# Mutating a minibinder against a bacterial DUF952 protein

The target is a bacterial DUF952 domain-containing protein.

Target sequence: MSIIYHITPRVDWAKAQKIGEYRPESLTSEGFIHCSTESQAALVANAFYSAQSGLILLVIDPARLTAPLQWDPPAHPAPESAPASLHGEFPHIYGALNLDAVIETRYFSPDAKGIFTFPKA

Starting binder: GISASALLSAIGRLFARIVKRNGSEDPYERWREFWKDLEALVKRHREYRSAEEMVEALREILRKHGISEEDAEEILREFARLLKEFLQ

Modelled complex:
């Protein structure tokens, strides 16, 4: 199974480490945690987190997840002009994220123009 | 209550899961076409006399999109449940 990624504020990850598990608001409001493939992650950041600072990228090994992983379509169709990787399904974690599934964290900051690119290791 | 977006998203995900389970080669495109009909139904909910009439409309949409009667019941059950929350 391929690595999946999750974008979150650094402060939220810090809270999760104190609590012992990660439970973002989407888990309560939608029932799952939004994740991305490598090709999707920066596109999601630019679409939904435009110019935000203080974000990190959680690098998640799906083989270590204790909650179910499902691949779902987005909430609505992407615009026809959108890149190919947004015209597909996204990984969703249906439960709390166990911390030992997060094998790495990376700073995820936009450039001076507010644009995100995928942060290589 | 729930929003129209939440209702559409939940039913769309279930549709996509079913077509994938049944071996569809292009589940995203089938989902995209289904979503158009589903959105139209939900946007026009006031044109229906009852939740039951809306459920029957979705049954016909599912048939149009090649979902078996057996698989359709799974989707229709969830739609009926969520529709109660949406219409409140």

All structures here are predicted, and the outcomes are computed from them rather than measured.

## Trial 1: A16→V and Y28→F

What happens with valine in the binder's first helix and phenylalanine in its second?

Result: The pair is computed to be strongly unfavorable, and the starting binder remains the working design. Binder A16 originally rests against target P73, and Y28 against target H87 and G88. The variant has no reliable pose, and either the added branching or the missing hydroxyl could be responsible.

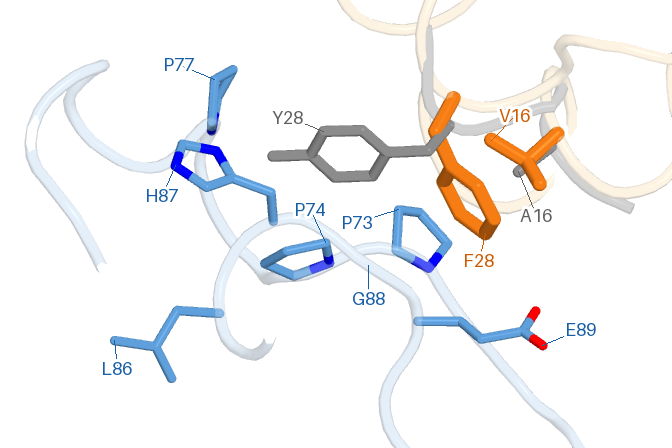
A16→V and Y28→F near target P73, H87 and G88, with old side chains gray, new ones orange and target residues blue. Throughout, dashed lines are the polar contacts of just the one model drawn; the description keeps to bonds found in a majority of the models.

## Trial 2: W31→R

How does the binder fare with arginine replacing a second-helix tryptophan?

Result: The predicted effect is strongly negative. W31 lies against target loop residues P73, P74, H76 and P77, whereas the variant cannot be placed confidently. Proline rings stack well on aromatic faces, and a flexible, charged chain is probably a poor substitute.

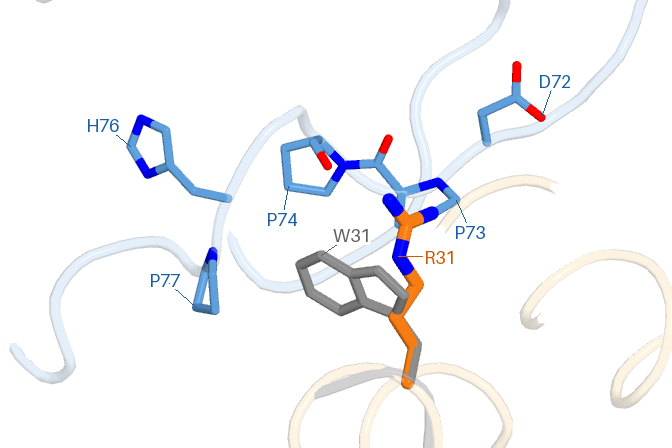
W31→R overlaid on the earlier pose, beside target P73, P74, H76 and P77.

## Trial 3: A16→W and W31→F

What if binder position 16 gains a tryptophan while position 31 takes phenylalanine?

Result: This combination is computed to be unfavorable. W16 touches target E89 as well as P73, but F31 keeps only the three prolines, losing H76. Binder K20 and W35 lose hydrogen bonds to the target backbone, while R17 and Y28 gain bonds to target Q70 and A78. Neither mutation can be singled out.

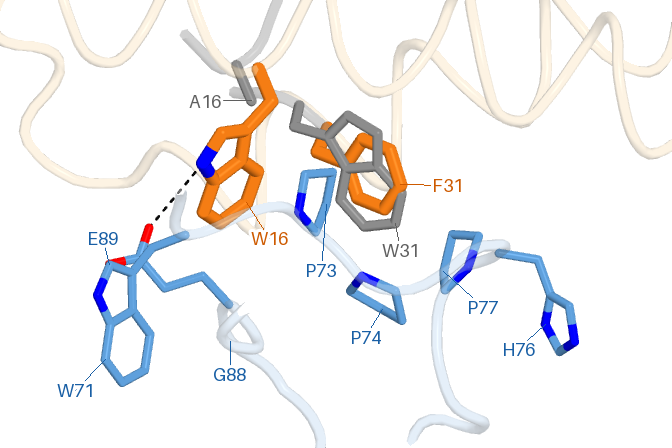
A16→W and W31→F with target P73, P74, H76, P77 and E89.

## Trial 4: R13→N

What does a shorter, neutral side chain do at position 13 of the binder's first helix?

Result: On the starting binder, the predicted effect is sharply negative. R13 lies against target F32 and D72, and with asparagine no dependable pose emerges. In this setting, arginine's reach or its charge near the acidic D72 may matter.

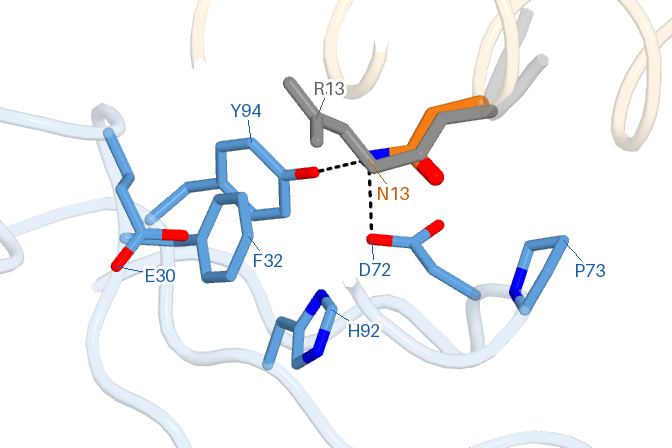
R13→N beside target F32, D72 and Y94.

## Trial 5: R17→Q and K20→F

What follows from neutralizing two positive residues on the binder's first helix?

Result: The change is computed to be highly unfavorable, leaving the pose uncertain. R17 only grazes target Q70, but K20 forms a salt bridge with target E89 and a hydrogen bond to the W71 backbone. Phenylalanine can do neither, a plausible cause that this pair does not isolate.

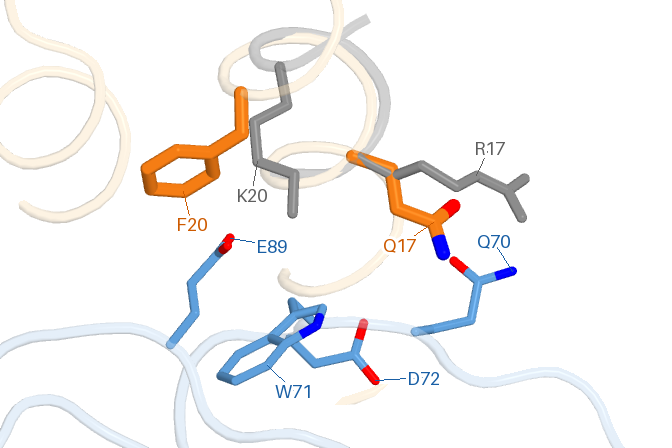
R17→Q and K20→F overlaid on the earlier pose, near target Q70, W71 and E89.

## Trial 6: S5→K and W31→Y

How does lysine near the binder's N-terminus combine with tyrosine at position 31?

Result: The predicted effect is negative. Position 5 makes no consistent target contact either way. Y31 keeps target H76 and P77 and hydrogen-bonds to the P74 backbone, but no longer stacks on P73 or P74. Binder R13 gains a salt bridge to target D72, while K20 and W35 lose their backbone hydrogen bonds. Reduced ring coverage may explain the decline.

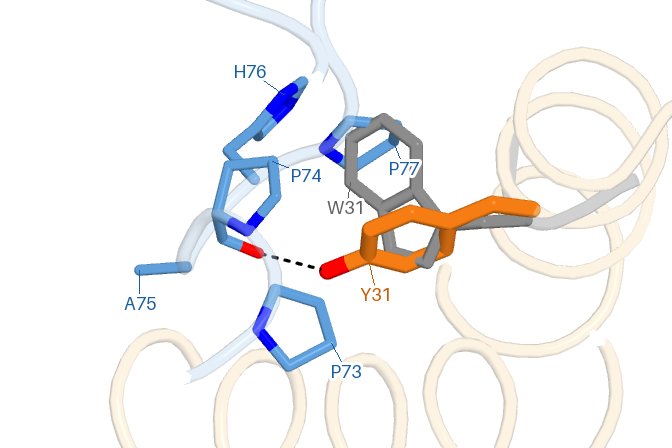
W31→Y beside target P73 through P77, with the old binder overlaid on the new pose.

## Trial 7: W31→Y and W35→Y

What if two tryptophans on the binder's second helix both become tyrosine?

Result: The double mutation is computed to be very unfavorable, with no trustworthy pose. W35 normally touches target H76 and P77 and hydrogen-bonds to the A75 backbone. Shrinking both rings probably leaves too little surface against this loop.

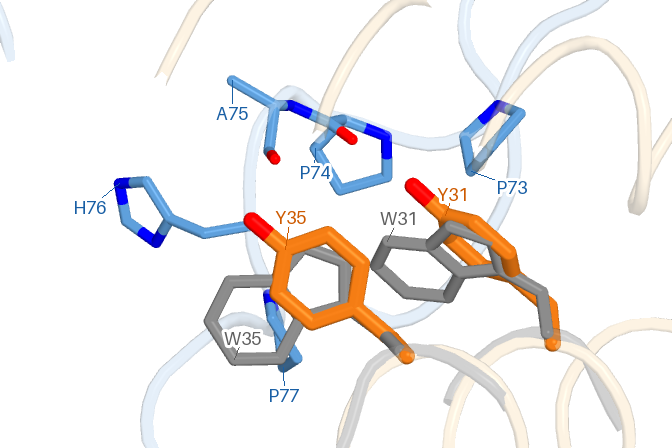
W31→Y and W35→Y overlaid on the earlier pose, along target P73 through P77.

## Trial 8: R32→M

What is the effect of methionine at position 32 of the binder's second helix?

Result: The predicted effect is roughly neutral, and the starting binder stays the working design. R32 rests on target P77, which M32 only brushes. Neither that contact nor the positive charge appears essential.

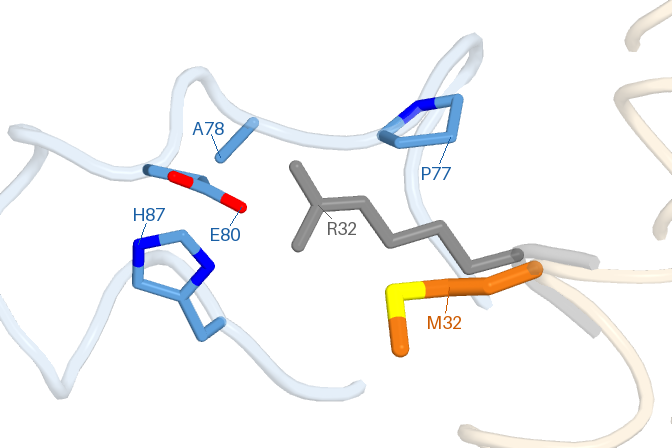
R32→M near target P77, E80 and H87.

## Trial 9: S9→V and Y28→F

How does the binder respond to losing a hydroxyl from each of these two helices?

Result: The predicted effect is heavily negative, and the binder's placement is unresolved. S9 originally touches target A75, where branched valine may fit poorly. Y28→F also appears in trial 1, which makes it a suspect, though neither trial tests it alone.

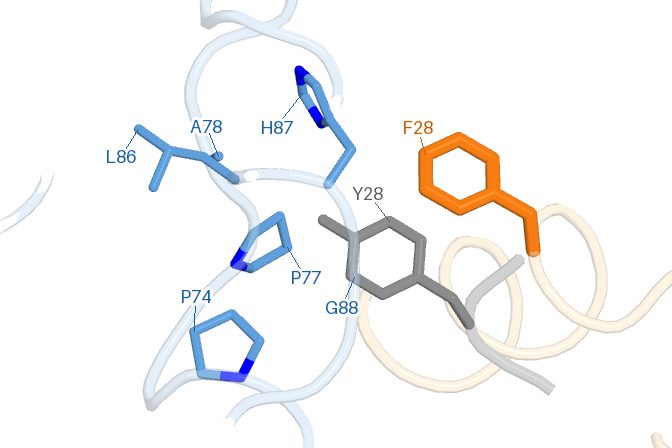
Y28→F overlaid on the earlier pose, near target P74, H87 and G88.

## Trial 10: W31→L and R32→T

What do leucine and threonine do at these adjacent binder positions?

Result: Together they are computed to be strongly unfavorable, yielding no credible pose. Both original residues touch target P77, but W31 also covers P73, P74 and H76. Since position 32 tolerates methionine, losing the broad aromatic ring is the likelier cause.

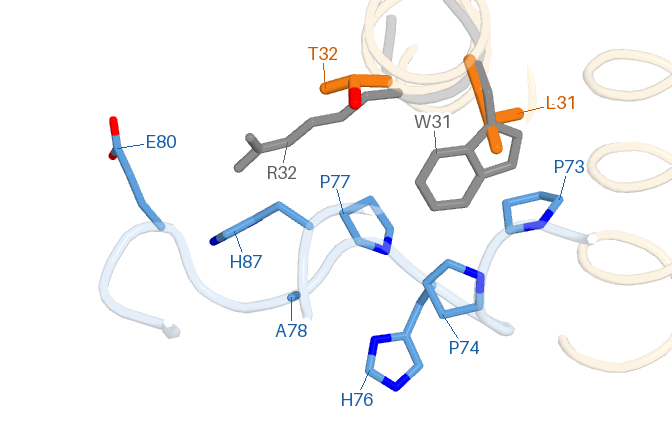
W31→L and R32→T overlaid on the earlier pose, near target P73, P74, H76 and P77.

## Trial 11: A16→Y and R32→E

What comes of tyrosine at binder position 16 with a charge reversal at 32?

Result: The predicted effect is positive, and this becomes the working design. Y16 keeps alanine's contact with target P73 and adds a hydrogen bond to target E89. E32 still touches target P77, while binder K20 loses its bond to the target W71 backbone. Tyrosine's hydroxyl is a plausible source of the gain, though two residues change.

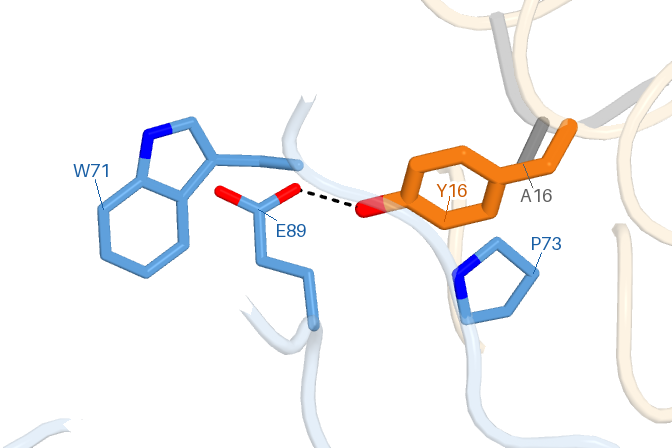
A16→Y beside target W71, P73 and E89.

## Trial 12: Y28→L

How does an aliphatic side chain fare at binder position 28?

Result: Leucine is computed to be favorable and joins the working design. Y28 touches target P74, H87 and G88, whereas L28 keeps G88 and trades the others for P73. Binder E32 slips off target P77. Leucine may fit beside P73 better than a flat ring does, suggesting that shape matters here.

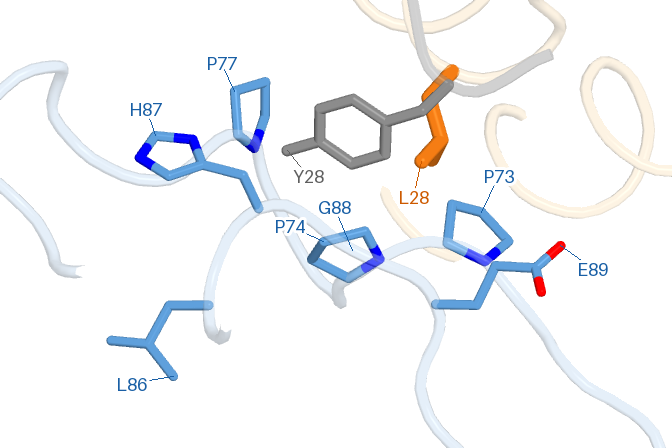
Y28→L among target P73, P74, H87 and G88.

## Trial 13: S9→Q

What happens when binder position 9 takes a longer polar side chain?

Result: The mutation is computed to be severely unfavorable. In the working design, S9 touches target A75 and hydrogen-bonds to its backbone, while the variant has no reliable pose. Glutamine may be too long to preserve that bond, with nothing compensating in this background.

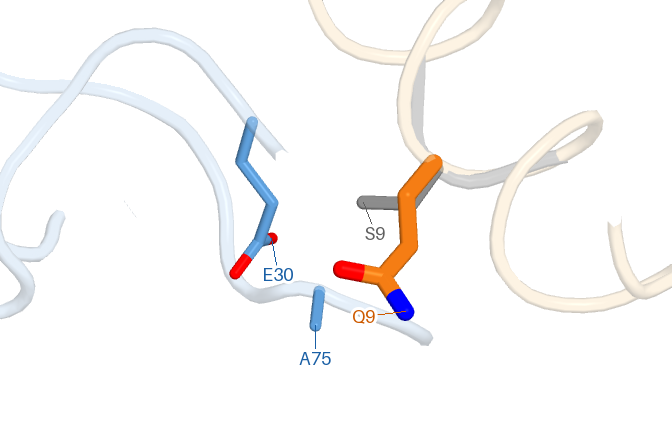
S9→Q overlaid on the earlier pose, near target E30 and A75.

## Trial 14: S9→Q and W35→Y

What if the same glutamine is paired with tyrosine at binder position 35?

Result: The predicted effect is again strongly negative, and the pose is uncertain. The mutations alter both S9, bonded to target A75, and W35, lying along target A75, H76 and P77. Because S9→Q alone is already so costly, little can be inferred about Y35.

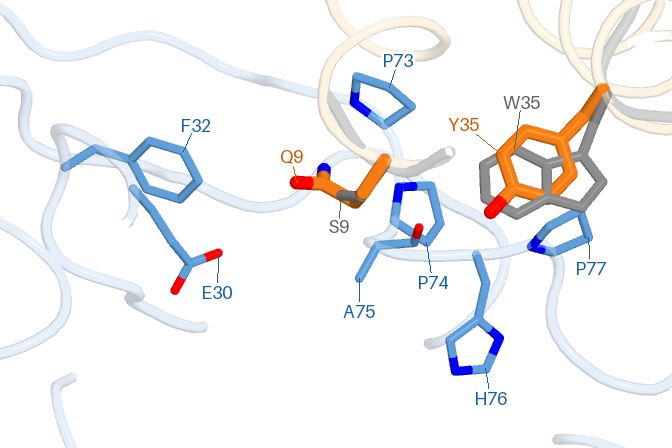
S9→Q and W35→Y overlaid on the earlier pose, near target E30, A75, H76 and P77.

## Trial 15: S9→Q, R13→N, E32→R and E69→G

How do two first-helix amides, a restored arginine and a loop glycine work together in the binder?

Result: The set is computed to be favorable, and all four enter the working design. Q9 still touches target A75 but hydrogen-bonds to target E30 instead. N13 gives up arginine's contacts with target F32 and P73 and hydrogen-bonds to D72 and Y94. Position 32 only skims target H87 before and after, and position 69 makes no lasting contact.

Each amide is computed to be strongly unfavorable alone in an earlier background. One helical turn apart, they may enable each other's bonds, but no single mutation can take the credit.

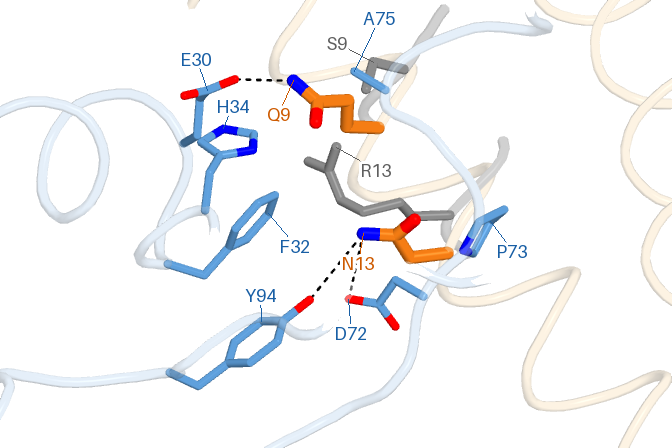
S9→Q and R13→N with target E30, D72, A75 and Y94.

## Trial 16: Y16→A

What does returning binder position 16 to alanine do?

Result: The predicted effect is strongly negative, so Y16 stays. Its ring contacts target P73 and E89, and its hydroxyl bonds to E89. With alanine, no convincing pose remains. The starting binder accommodates alanine, so the working design appears to have grown dependent on tyrosine.

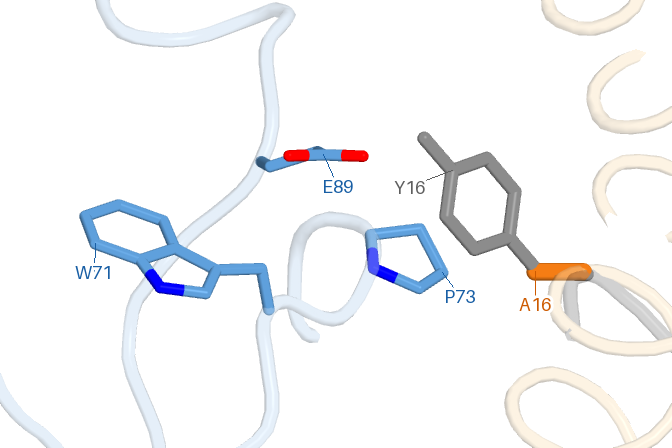
Y16→A overlaid on the earlier pose, beside target W71, P73 and E89.

## What the predictions favor

The best design comes from trial 15 and carries S9→Q, R13→N, A16→Y, Y28→L and E69→G. It is computed to be far more favorable than the start, with a confidently modelled interface.

Final binder: GISASALLQAIGNLFYRIVKRNGSEDPLERWREFWKDLEALVKRHREYRSAEEMVEALREILRKHGISGEDAEEILREFARLLKEFLQ

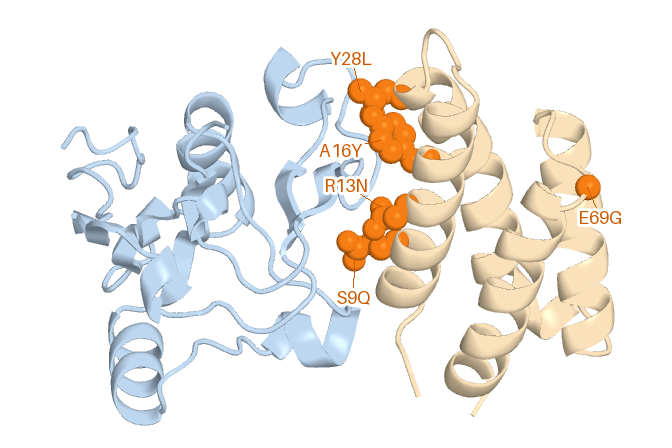
The final complex, with the target pale blue, the binder pale orange and side chains that differ from the start as orange spheres.

The predictions favor broad aromatic cover for the target's proline-rich loop, P73 through P77, supplied by binder W31 and W35. Leucine at binder position 28 suits target P73 and G88, and tyrosine at 16 links target P73 to E89.

The target's acidic residues call for polar partners. Binder Q9 bonds to target E30, N13 and R17 both engage target D72 and Y94, and K20 forms a salt bridge with target E89. Binder position 32 appears more permissive.

The predictions argue against replacing W31, shortening Y16 to alanine, or introducing Q9 or N13 alone. More tentatively, since these changes only come in pairs, they also disfavor phenylalanine at binder position 28, tyrosine at 35, and neutralizing R17 and K20 together.